# Nanobody design against a Puccinia triticina protein

The target is the No apical meristem-associated C-terminal domain-containing protein from Puccinia triticina.

Target sequence: LISSSTSYVYSEGIQLCQAWITVLEDVVVGTNQEGMTFWAQVKQCFKRYIRNSIQSASSLKTCWALLQKVIHKFQGCVNQVEQYSQSGASANDCLNRALQLFSKDQKTRFKHLVCHNILIKVPKWCAYVDENSKKAQEAGKNK

Starting nanobody, numbered sequentially along the chain: DVQLQASGGGSVQAGGSLRLSCVASQNIFSSSSNGWYRQVPGSQRERVALIVGDFTHYAGSVEGRFTISRDNAKNSIYLQMNNLKPEDSAVYYCRARDSSIYWGQGTQVTVSS

Here is the predicted structure of the unmutated complex.
């Protein structure tokens, strides 16, 4: 996965995204994840989709960090387009403009629209994106 | 067409409180992704609070001080702002997002030291 990140992240990124959501949403009300770390559970769920995977929980966490970083950058484009839109503007039209903005800013097409579309329906994703937005901006300052 | 009306801004001394209100012309907040955003001149809008269904989330700079809530019977969302600081001074906008994005016109909050 890491050695061929662009190709693996696109094809296996959807399964990683789905595994992340599944574990996030399967947490029992009022309970912590007992007996197993979050990423160990993500690994179990991921292997259900990709049975021959040799990815460790740590490797999947690293791949998720890379995947969510690029999706978060795209969310930034969506946010920028939406904040300047007139009230009542179509969310789908704003999405198309955000794709164009992302391509201009990143000099490559956004390739994770399926993951983006899944994640925006998960309320806890908005919280997760906000935390990582601050980390991504701080990392950008260090570059 | 849905219209959002934000109100409740004003001037307050640091440490004070304000409650912002946003009223929608129809029942939209029950099924949409709703938030309060703020903007200072020269900067982009930033989300300070989110409410989707019963889920809430806050920007780190306001967590513990601000509380977002929704009253579906009044077609309204609110932002209770406690322990206000000068850096909270901004125009505050409410937003509702479903298949369309709706913005309120904004309400000014000014916090003096």
């Amino acid at each position: 996965l890491i050695s061929s990140s662009t190709s693996y992240v696109y094809s296996e990124g959807i399964q990683l995204c789905q595994a992340w959501i599944t574990v996030l949403e399967d947490v029992v009300v009022g309970t912590n994840q007992e007996g197993m770390t979050f990423w160990a559970q993500v690994k179990q769920c991921f292997k259900r989709y990709i049975r021959n995977s040799i990815q460790s929980a740590s490797s999947l966490k690293t791949c998720w960090a890379l995947l969510q970083k690029v999706i978060h950058k795209f969310q930034g484009c969506v946010n920028q387009v939406e904040q300047y839109s007139q009230s009542g503007a179509s969310a789908n039209d704003c999405l198309n403009r955000a794709l164009q903005l992302f391509s201009k800013d990143q000099k490559t097409r956004f390739k994770h629209l399926v993951c983006h579309n899944i994640l925006i329906k998960v309320p806890k994703w908005c919280a997760y994106v906000d935390e990582n937005s601050k980390k991504a901006q701080e990392a950008g300052k260090n570059k | 067409d849905v219209q959002l009306q934000a109100s409740g801004g004003g001037s307050v001394q640091a440490g004070g409180s304000l409650r912002l209100s946003c009223v929608a012309s129809q029942n939209i907040f029950s099924s949409s992704s709703n938030g309060w955003y703020r903007q200072v001149p020269g900067s982009q809008r930033e989300r300070v609070a989110l409410i989707v269904g019963d889920f809430t989330h806050y920007a780190g700079s306001v967590e513990g001080r601000f509380t977002i809530s929704r009253d579906n019977a009044k077609n309204s969302i609110y932002l209770q702002m406690n322990n206000l600081k000068p850096e909270d001074s901004a125009v505050y906008y409410c937003r509702a997002r479903d298949s369309s994005i709706y913005w309120g016109q904004g309400t000014q909050v000014t916090v003096s030291s």

Nothing here was measured: all structures and effects on binding are computed predictions.

## CDR3 around the target's Glu82 and Ala91

Step 1. The binder's Ser99, in CDR3, makes a backbone-to-backbone hydrogen bond with the target's Ala91. What does Ser99→Ile do?

Prediction: The design ranks far lower than the template, the best design so far, which at this point is the starting nanobody. No reliable binding pose emerges. Isoleucine has the same backbone groups to offer, so its larger, nonpolar side chain is the likely problem.

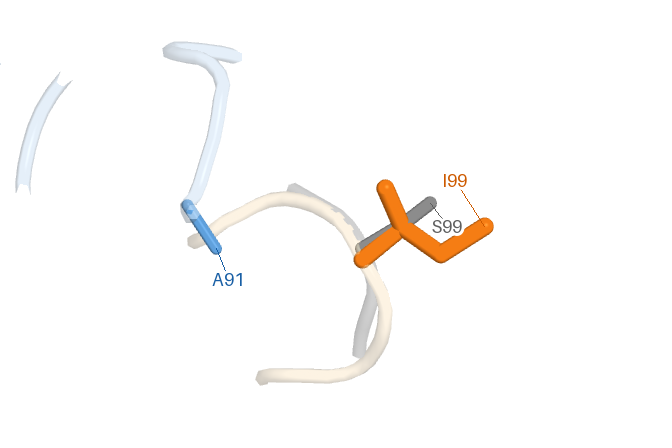
Ser99→Ile overlaid on the template's pose near the target's Ala91, with the old side chain gray, the new one orange and target residues blue. These views use one predicted model apiece and draw its polar contacts as dashes; the description keeps to bonds found in a majority of the models.

Step 2. Arg97, also in CDR3, lies against the target's Glu82 and forms a salt bridge with it. How does Arg97→Tyr fare?

Prediction: Predicted affinity decreases sharply, and the complex has no dependable pose. Tyrosine can pack and donate a hydrogen bond, but it lacks the positive charge that probably holds this loop against the glutamate.

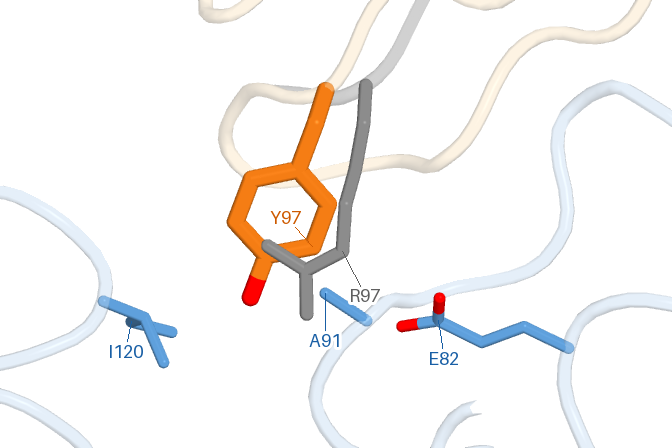
Arg97→Tyr with the target's Glu82, Ala91 and Ile120.

Step 3. Ser99 again has its backbone bond to the target's Ala91. What follows from Ser99→Arg?

Prediction: The modelled interface deteriorates. The nanobody adopts a different pose, in which Arg99 has no consistent contact with the target. A long, charged side chain may be hard to accommodate where the backbones meet.

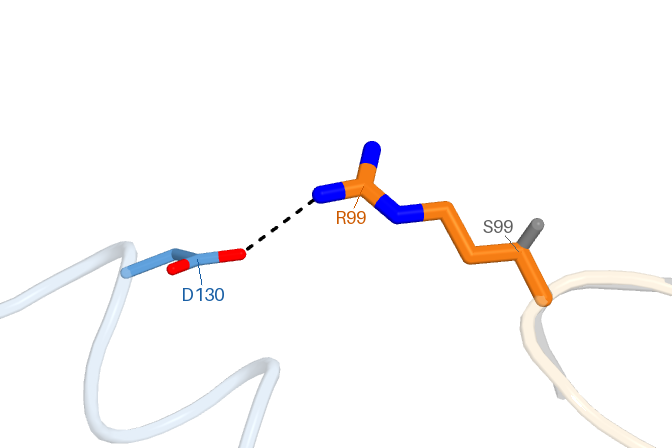
Ser99→Arg, with the old binder overlaid on the new pose and the target's Asp130 shown.

## CDR2 beside the target's Ala127

Step 4. The binder's His57, in CDR2, rests on Ala127 in a target helix. What is the effect of His57→Glu?

Prediction: This swap is expected to reduce affinity greatly. The model finds no trustworthy pose. Placing a negative charge near the target's Asp130 could be unfavorable, though there are no new contacts to confirm this.

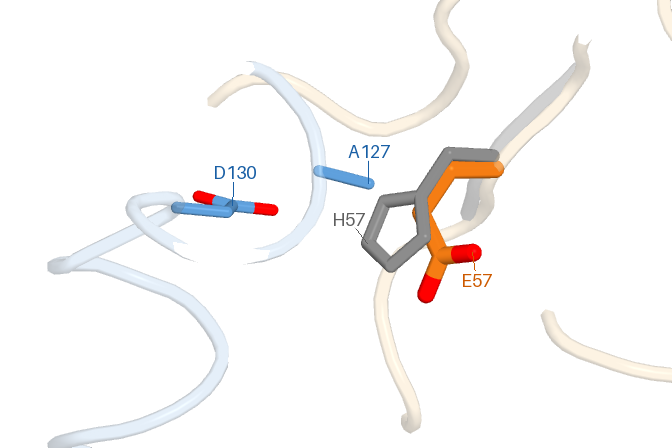
His57→Glu with the target's Ala127 and Asp130.

Step 5. Isoleucine offers the target's Ala127 a nonpolar partner in place of the histidine ring. How does His57→Ile compare with the template?

Prediction: It ranks far lower, again without a settled pose. Since a neutral residue fares as poorly as an acidic one, charge cannot be the whole explanation. The position may have little room for either side chain.

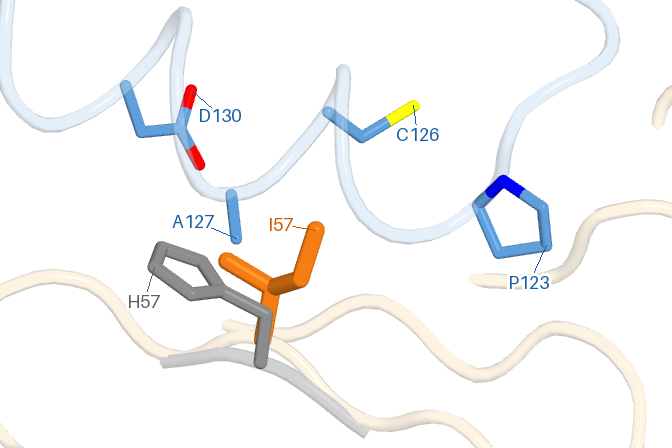
His57→Ile overlaid on the template's pose, with the target's Pro123, Cys126, Ala127 and Asp130.

## CDR3 along the target's strand, and CDR1

Step 6. The binder's Ser100 only grazes the target strand formed by Gly88, Ala89 and Ser90, along with the adjoining Ala91. What happens with Ser100→Leu?

Prediction: The modelled interface deteriorates severely, leaving no credible pose. The neighboring binder residues 99 and 101 hydrogen-bond to the target's backbone, and a bulky leucine between them may disturb that pairing.

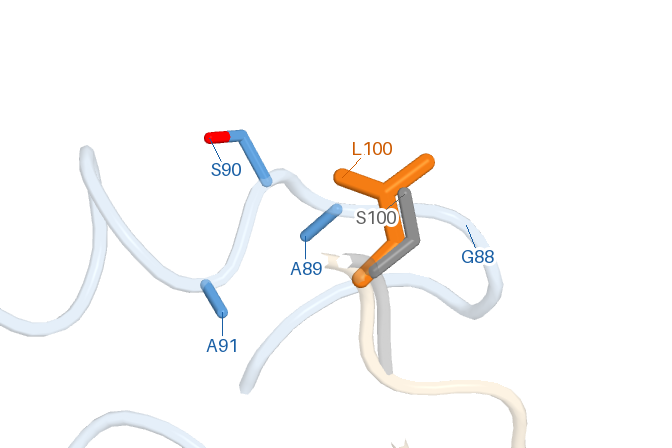
Ser100→Leu overlaid on the template's pose, with the target's Gly88, Ala89, Ser90 and Ala91.

Step 7. Arg97 pairs its charge with the target's Glu82. What does Arg97→Asn, a shorter polar residue, do to the design?

Prediction: A large decrease in predicted affinity follows, and the nanobody cannot be placed with confidence. Polarity alone seems insufficient, as asparagine has neither arginine's reach nor its charge.

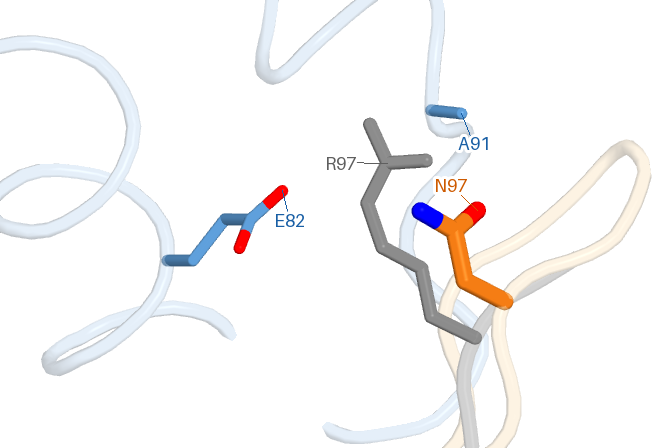
Arg97→Asn with the target's Glu82 and Ala91.

Step 8. Ser99→Thr adds a methyl group to the residue whose backbone meets the target's Ala91. What is the result?

Prediction: The ranking is essentially unchanged, and the template keeps serine. Thr99 preserves the backbone hydrogen bond to Ala91. Taken with the isoleucine and arginine results, this suggests that the position suits a small side chain bearing a hydroxyl.

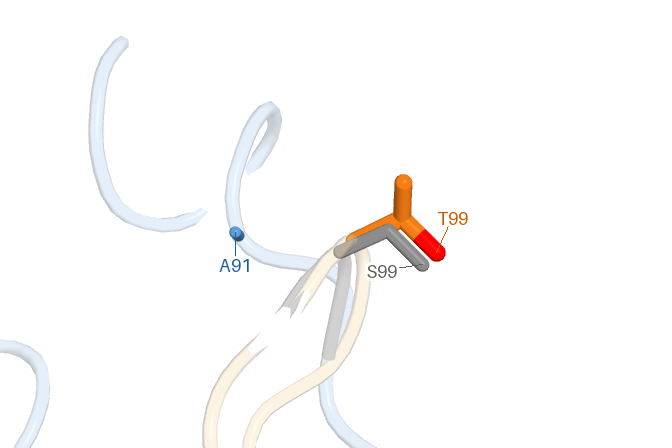
Ser99→Thr with the target's Ala91.

Step 9. Arg97→Val puts a compact hydrophobic residue in place of the arginine that packs and pairs with the target's Glu82. How does it rank?

Prediction: Far lower than the template, with no well-defined pose. Aromatic, polar and aliphatic replacements have now given the same result. All remove the positive charge, which points to the salt bridge as an anchor.

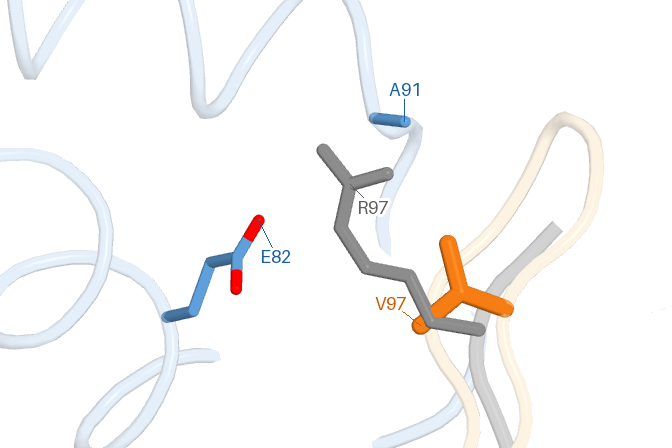
Arg97→Val with the target's Glu82 and Ala91.

Step 10. The binder's Ile101 presses its side chain against the target's Glu82, Ala91 and Cys94, while its backbone hydrogen-bonds to Gly88 and Ala89. What comes of Ile101→Leu?

Prediction: The swap is expected to reduce affinity. Leu101 retains the backbone bonds and the contact with Glu82, but no longer packs against Ala91 or Cys94. The two residues are isomers, so shape is the likely cause: isoleucine branches nearer the backbone and appears to fill this recess better.

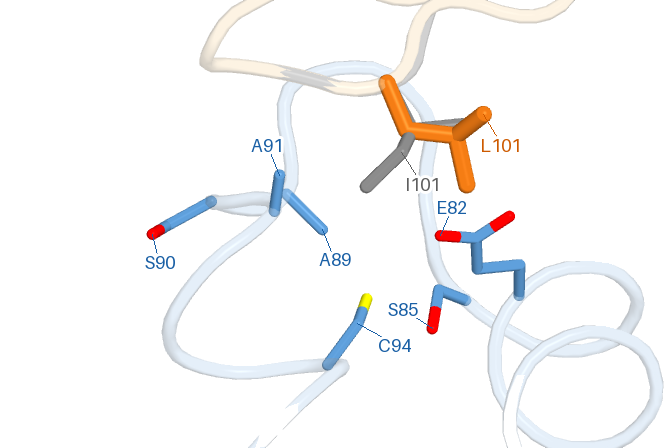
Ile101→Leu with the target's Glu82, Ser85, Ala89, Ser90, Ala91 and Cys94.

Step 11. Ser33, in the binder's CDR1, has no lasting contact with the target. What does Ser33→Thr do?

Prediction: Predicted affinity decreases steeply, and no reliable pose is found. The contacts do not explain this. An effect on the nanobody's own loop structure is possible, but that is conjecture.

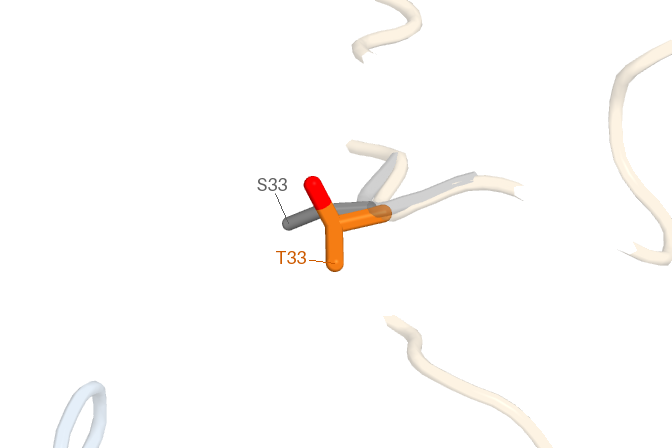
Ser33→Thr overlaid on the template's pose, with no target residue near enough to draw.

## CDR2 and the target's surface from Lys121 to Lys134

Step 12. His57→Gly removes the binder side chain that rests on the target's Ala127. How does the interface respond?

Prediction: The modelled interface improves, and this design becomes the template. Gly57 only brushes Ala127, but the binder's framework residue Glu46 now packs against the target's Lys134 and forms a salt bridge with it. Removing the side chain may let the nanobody settle more comfortably along the helix, which would also fit the results for glutamate and isoleucine. Glycine's backbone flexibility could contribute too.

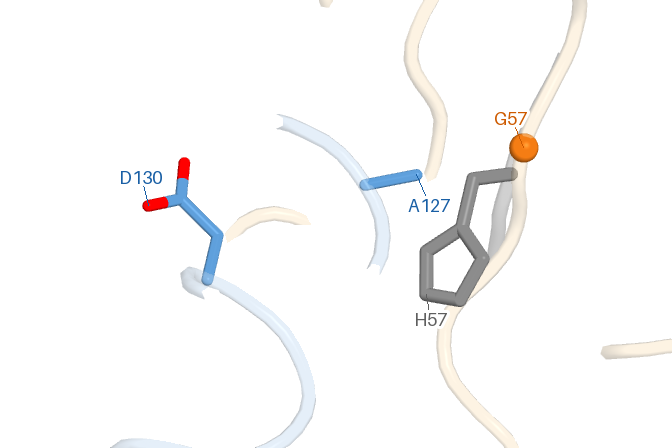
His57→Gly with the target's Ala127 and Asp130.

Step 13. In the new template, Phe55 of CDR2 lies across the target's Pro123, Lys124 and Ala127. What is the effect of Phe55→Pro?

Prediction: Predicted affinity increases, so Pro55 joins Gly57 in the template. Of those target residues, Pro55 packs only against Pro123, but other binder residues gain contacts: Leu50 with Pro123, Val52 with Lys121, and Arg47 with Cys126. The binder's Trp103 loses its hydrogen bond to the backbone of the target's Glu82. The smaller, more rigid proline probably lets the surrounding residues fit more closely, outweighing that loss.

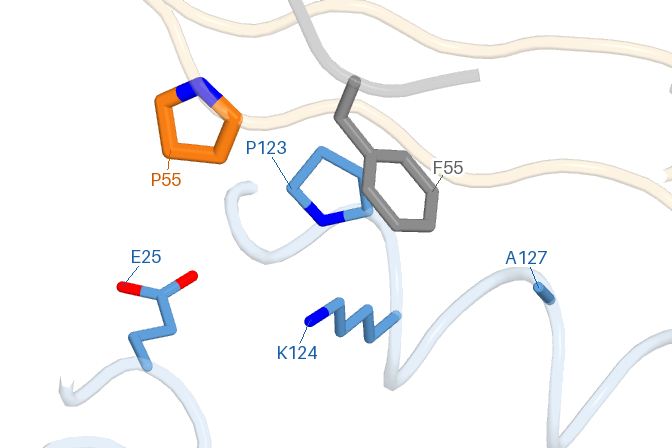
Phe55→Pro with the target's Glu25, Pro123, Lys124 and Ala127.

Step 14. With Pro55 in place, the binder's Gly57 makes only glancing contact with the target's Pro123. What happens with Gly57→Ile?

Prediction: The design ranks far lower, and the template keeps glycine. Ile57 does pack against the target's Pro123, Cys126 and Ala127. However, the binder's Arg47 loses Cys126, and Leu50 loses both Pro123 and Cys126. The isoleucine seems to act as a wedge, making its own contacts at its neighbors' expense.

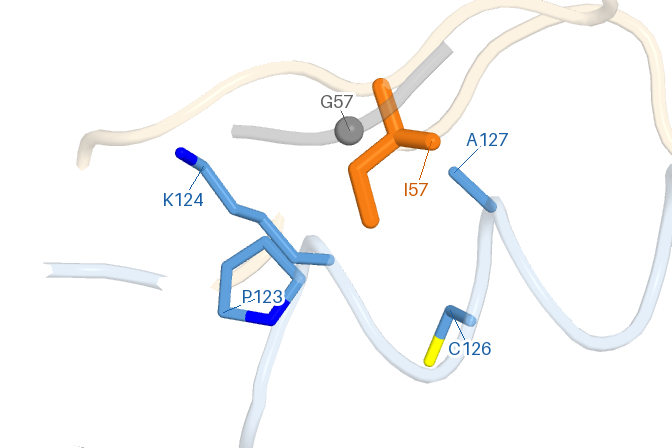
Gly57→Ile with the target's Pro123, Lys124, Cys126 and Ala127.

Step 15. Val52, in CDR2, nestles against the target's Lys121 and Pro123. How does Val52→Asp fare beside that lysine?

Prediction: A large reduction in affinity is expected, so valine stays. Asp52 forms no salt bridge or other stable contact with the target. The binder's Leu50 and Pro55 come away from Pro123, and Arg47 from Cys126, although Trp103 regains its bond to the Glu82 backbone. This patch probably depends on nonpolar packing, which a carboxylate that favors water would disrupt.

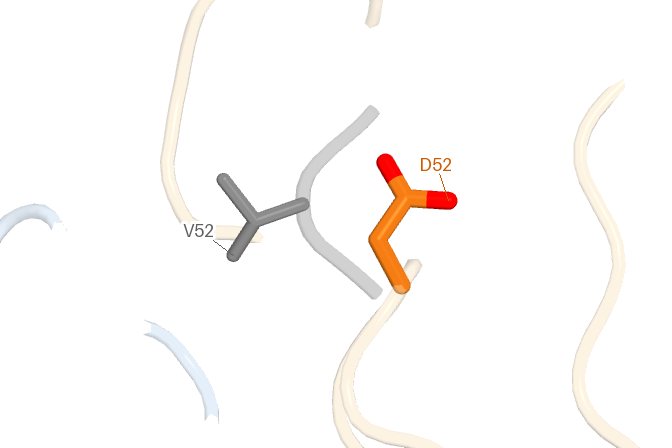
Val52→Asp, with the old binder overlaid on the new pose and no target residue near enough to draw.

Step 16. The binder's Tyr58, in CDR2, scarcely reaches the target's Ala127. What does the larger ring of Tyr58→Trp do?

Prediction: The modelled interface deteriorates, and the swap is not kept. Trp58 packs against the target's Cys126, while the binder's Arg47 loses that contact and Leu50 loses Pro123. The salt bridge to the target's Lys134 passes from Glu46 to Glu63, and Trp103 recovers its bond to the Glu82 backbone. As at position 57, added bulk appears to displace useful packing nearby.

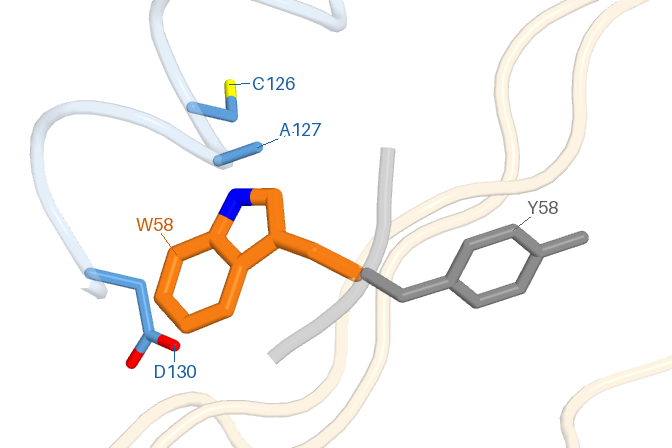
Tyr58→Trp with the target's Cys126, Ala127 and Asp130.

## What this target wants from a binder

The best design carries His57→Gly and Phe55→Pro. It ranks far higher than the starting nanobody, though confidence in its predicted interface is only moderate.

Final sequence: DVQLQASGGGSVQAGGSLRLSCVASQNIFSSSSNGWYRQVPGSQRERVALIVGDPTGYAGSVEGRFTISRDNAKNSIYLQMNNLKPEDSAVYYCRARDSSIYWGQGTQVTVSS

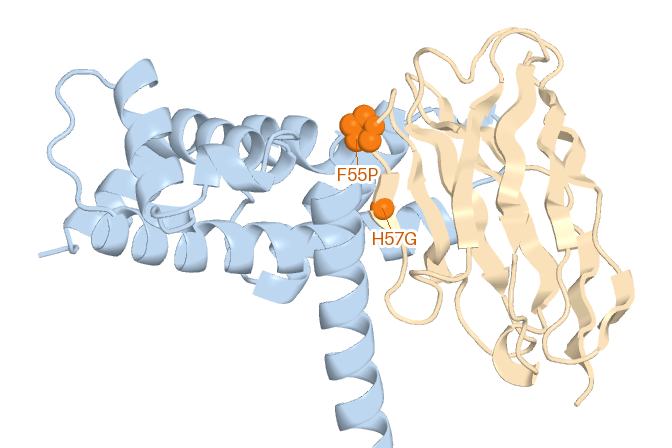
The final complex, with the target pale blue, the binder pale orange and the side chains that differ from the start as orange spheres.

In CDR3, the predictions favor arginine at 97, which joins Arg95 in pairing with the target's Glu82. They prefer isoleucine to leucine at 101, against the target's Ala91 and Cys94. Serine or threonine at 99 and serine at 100 suit the stretch that runs along the target's backbone from Gly88 to Ala91.

In CDR2, they favor compact residues: glycine at 57, proline at 55 and nonpolar valine at 52. This combination brings Leu50, Val52 and Pro55 against the target's Pro123, with Leu50 also on Cys126.

The framework supplies further modelled contacts, at positions that were never swapped. The binder's Glu46 and Arg47 form salt bridges with the target's Lys134 and Asp130, respectively. Gln44 and Arg45 meet the target's Gln83, and Trp103 meets Ser87.

The predictions argue against removing the charge at binder position 97, placing an acid at 52 or 57, adding bulk at 57, 58, 99 or 100, and replacing Ser33 with threonine. They favor a close fit across neighboring residues over a single large side chain that gains contacts for itself.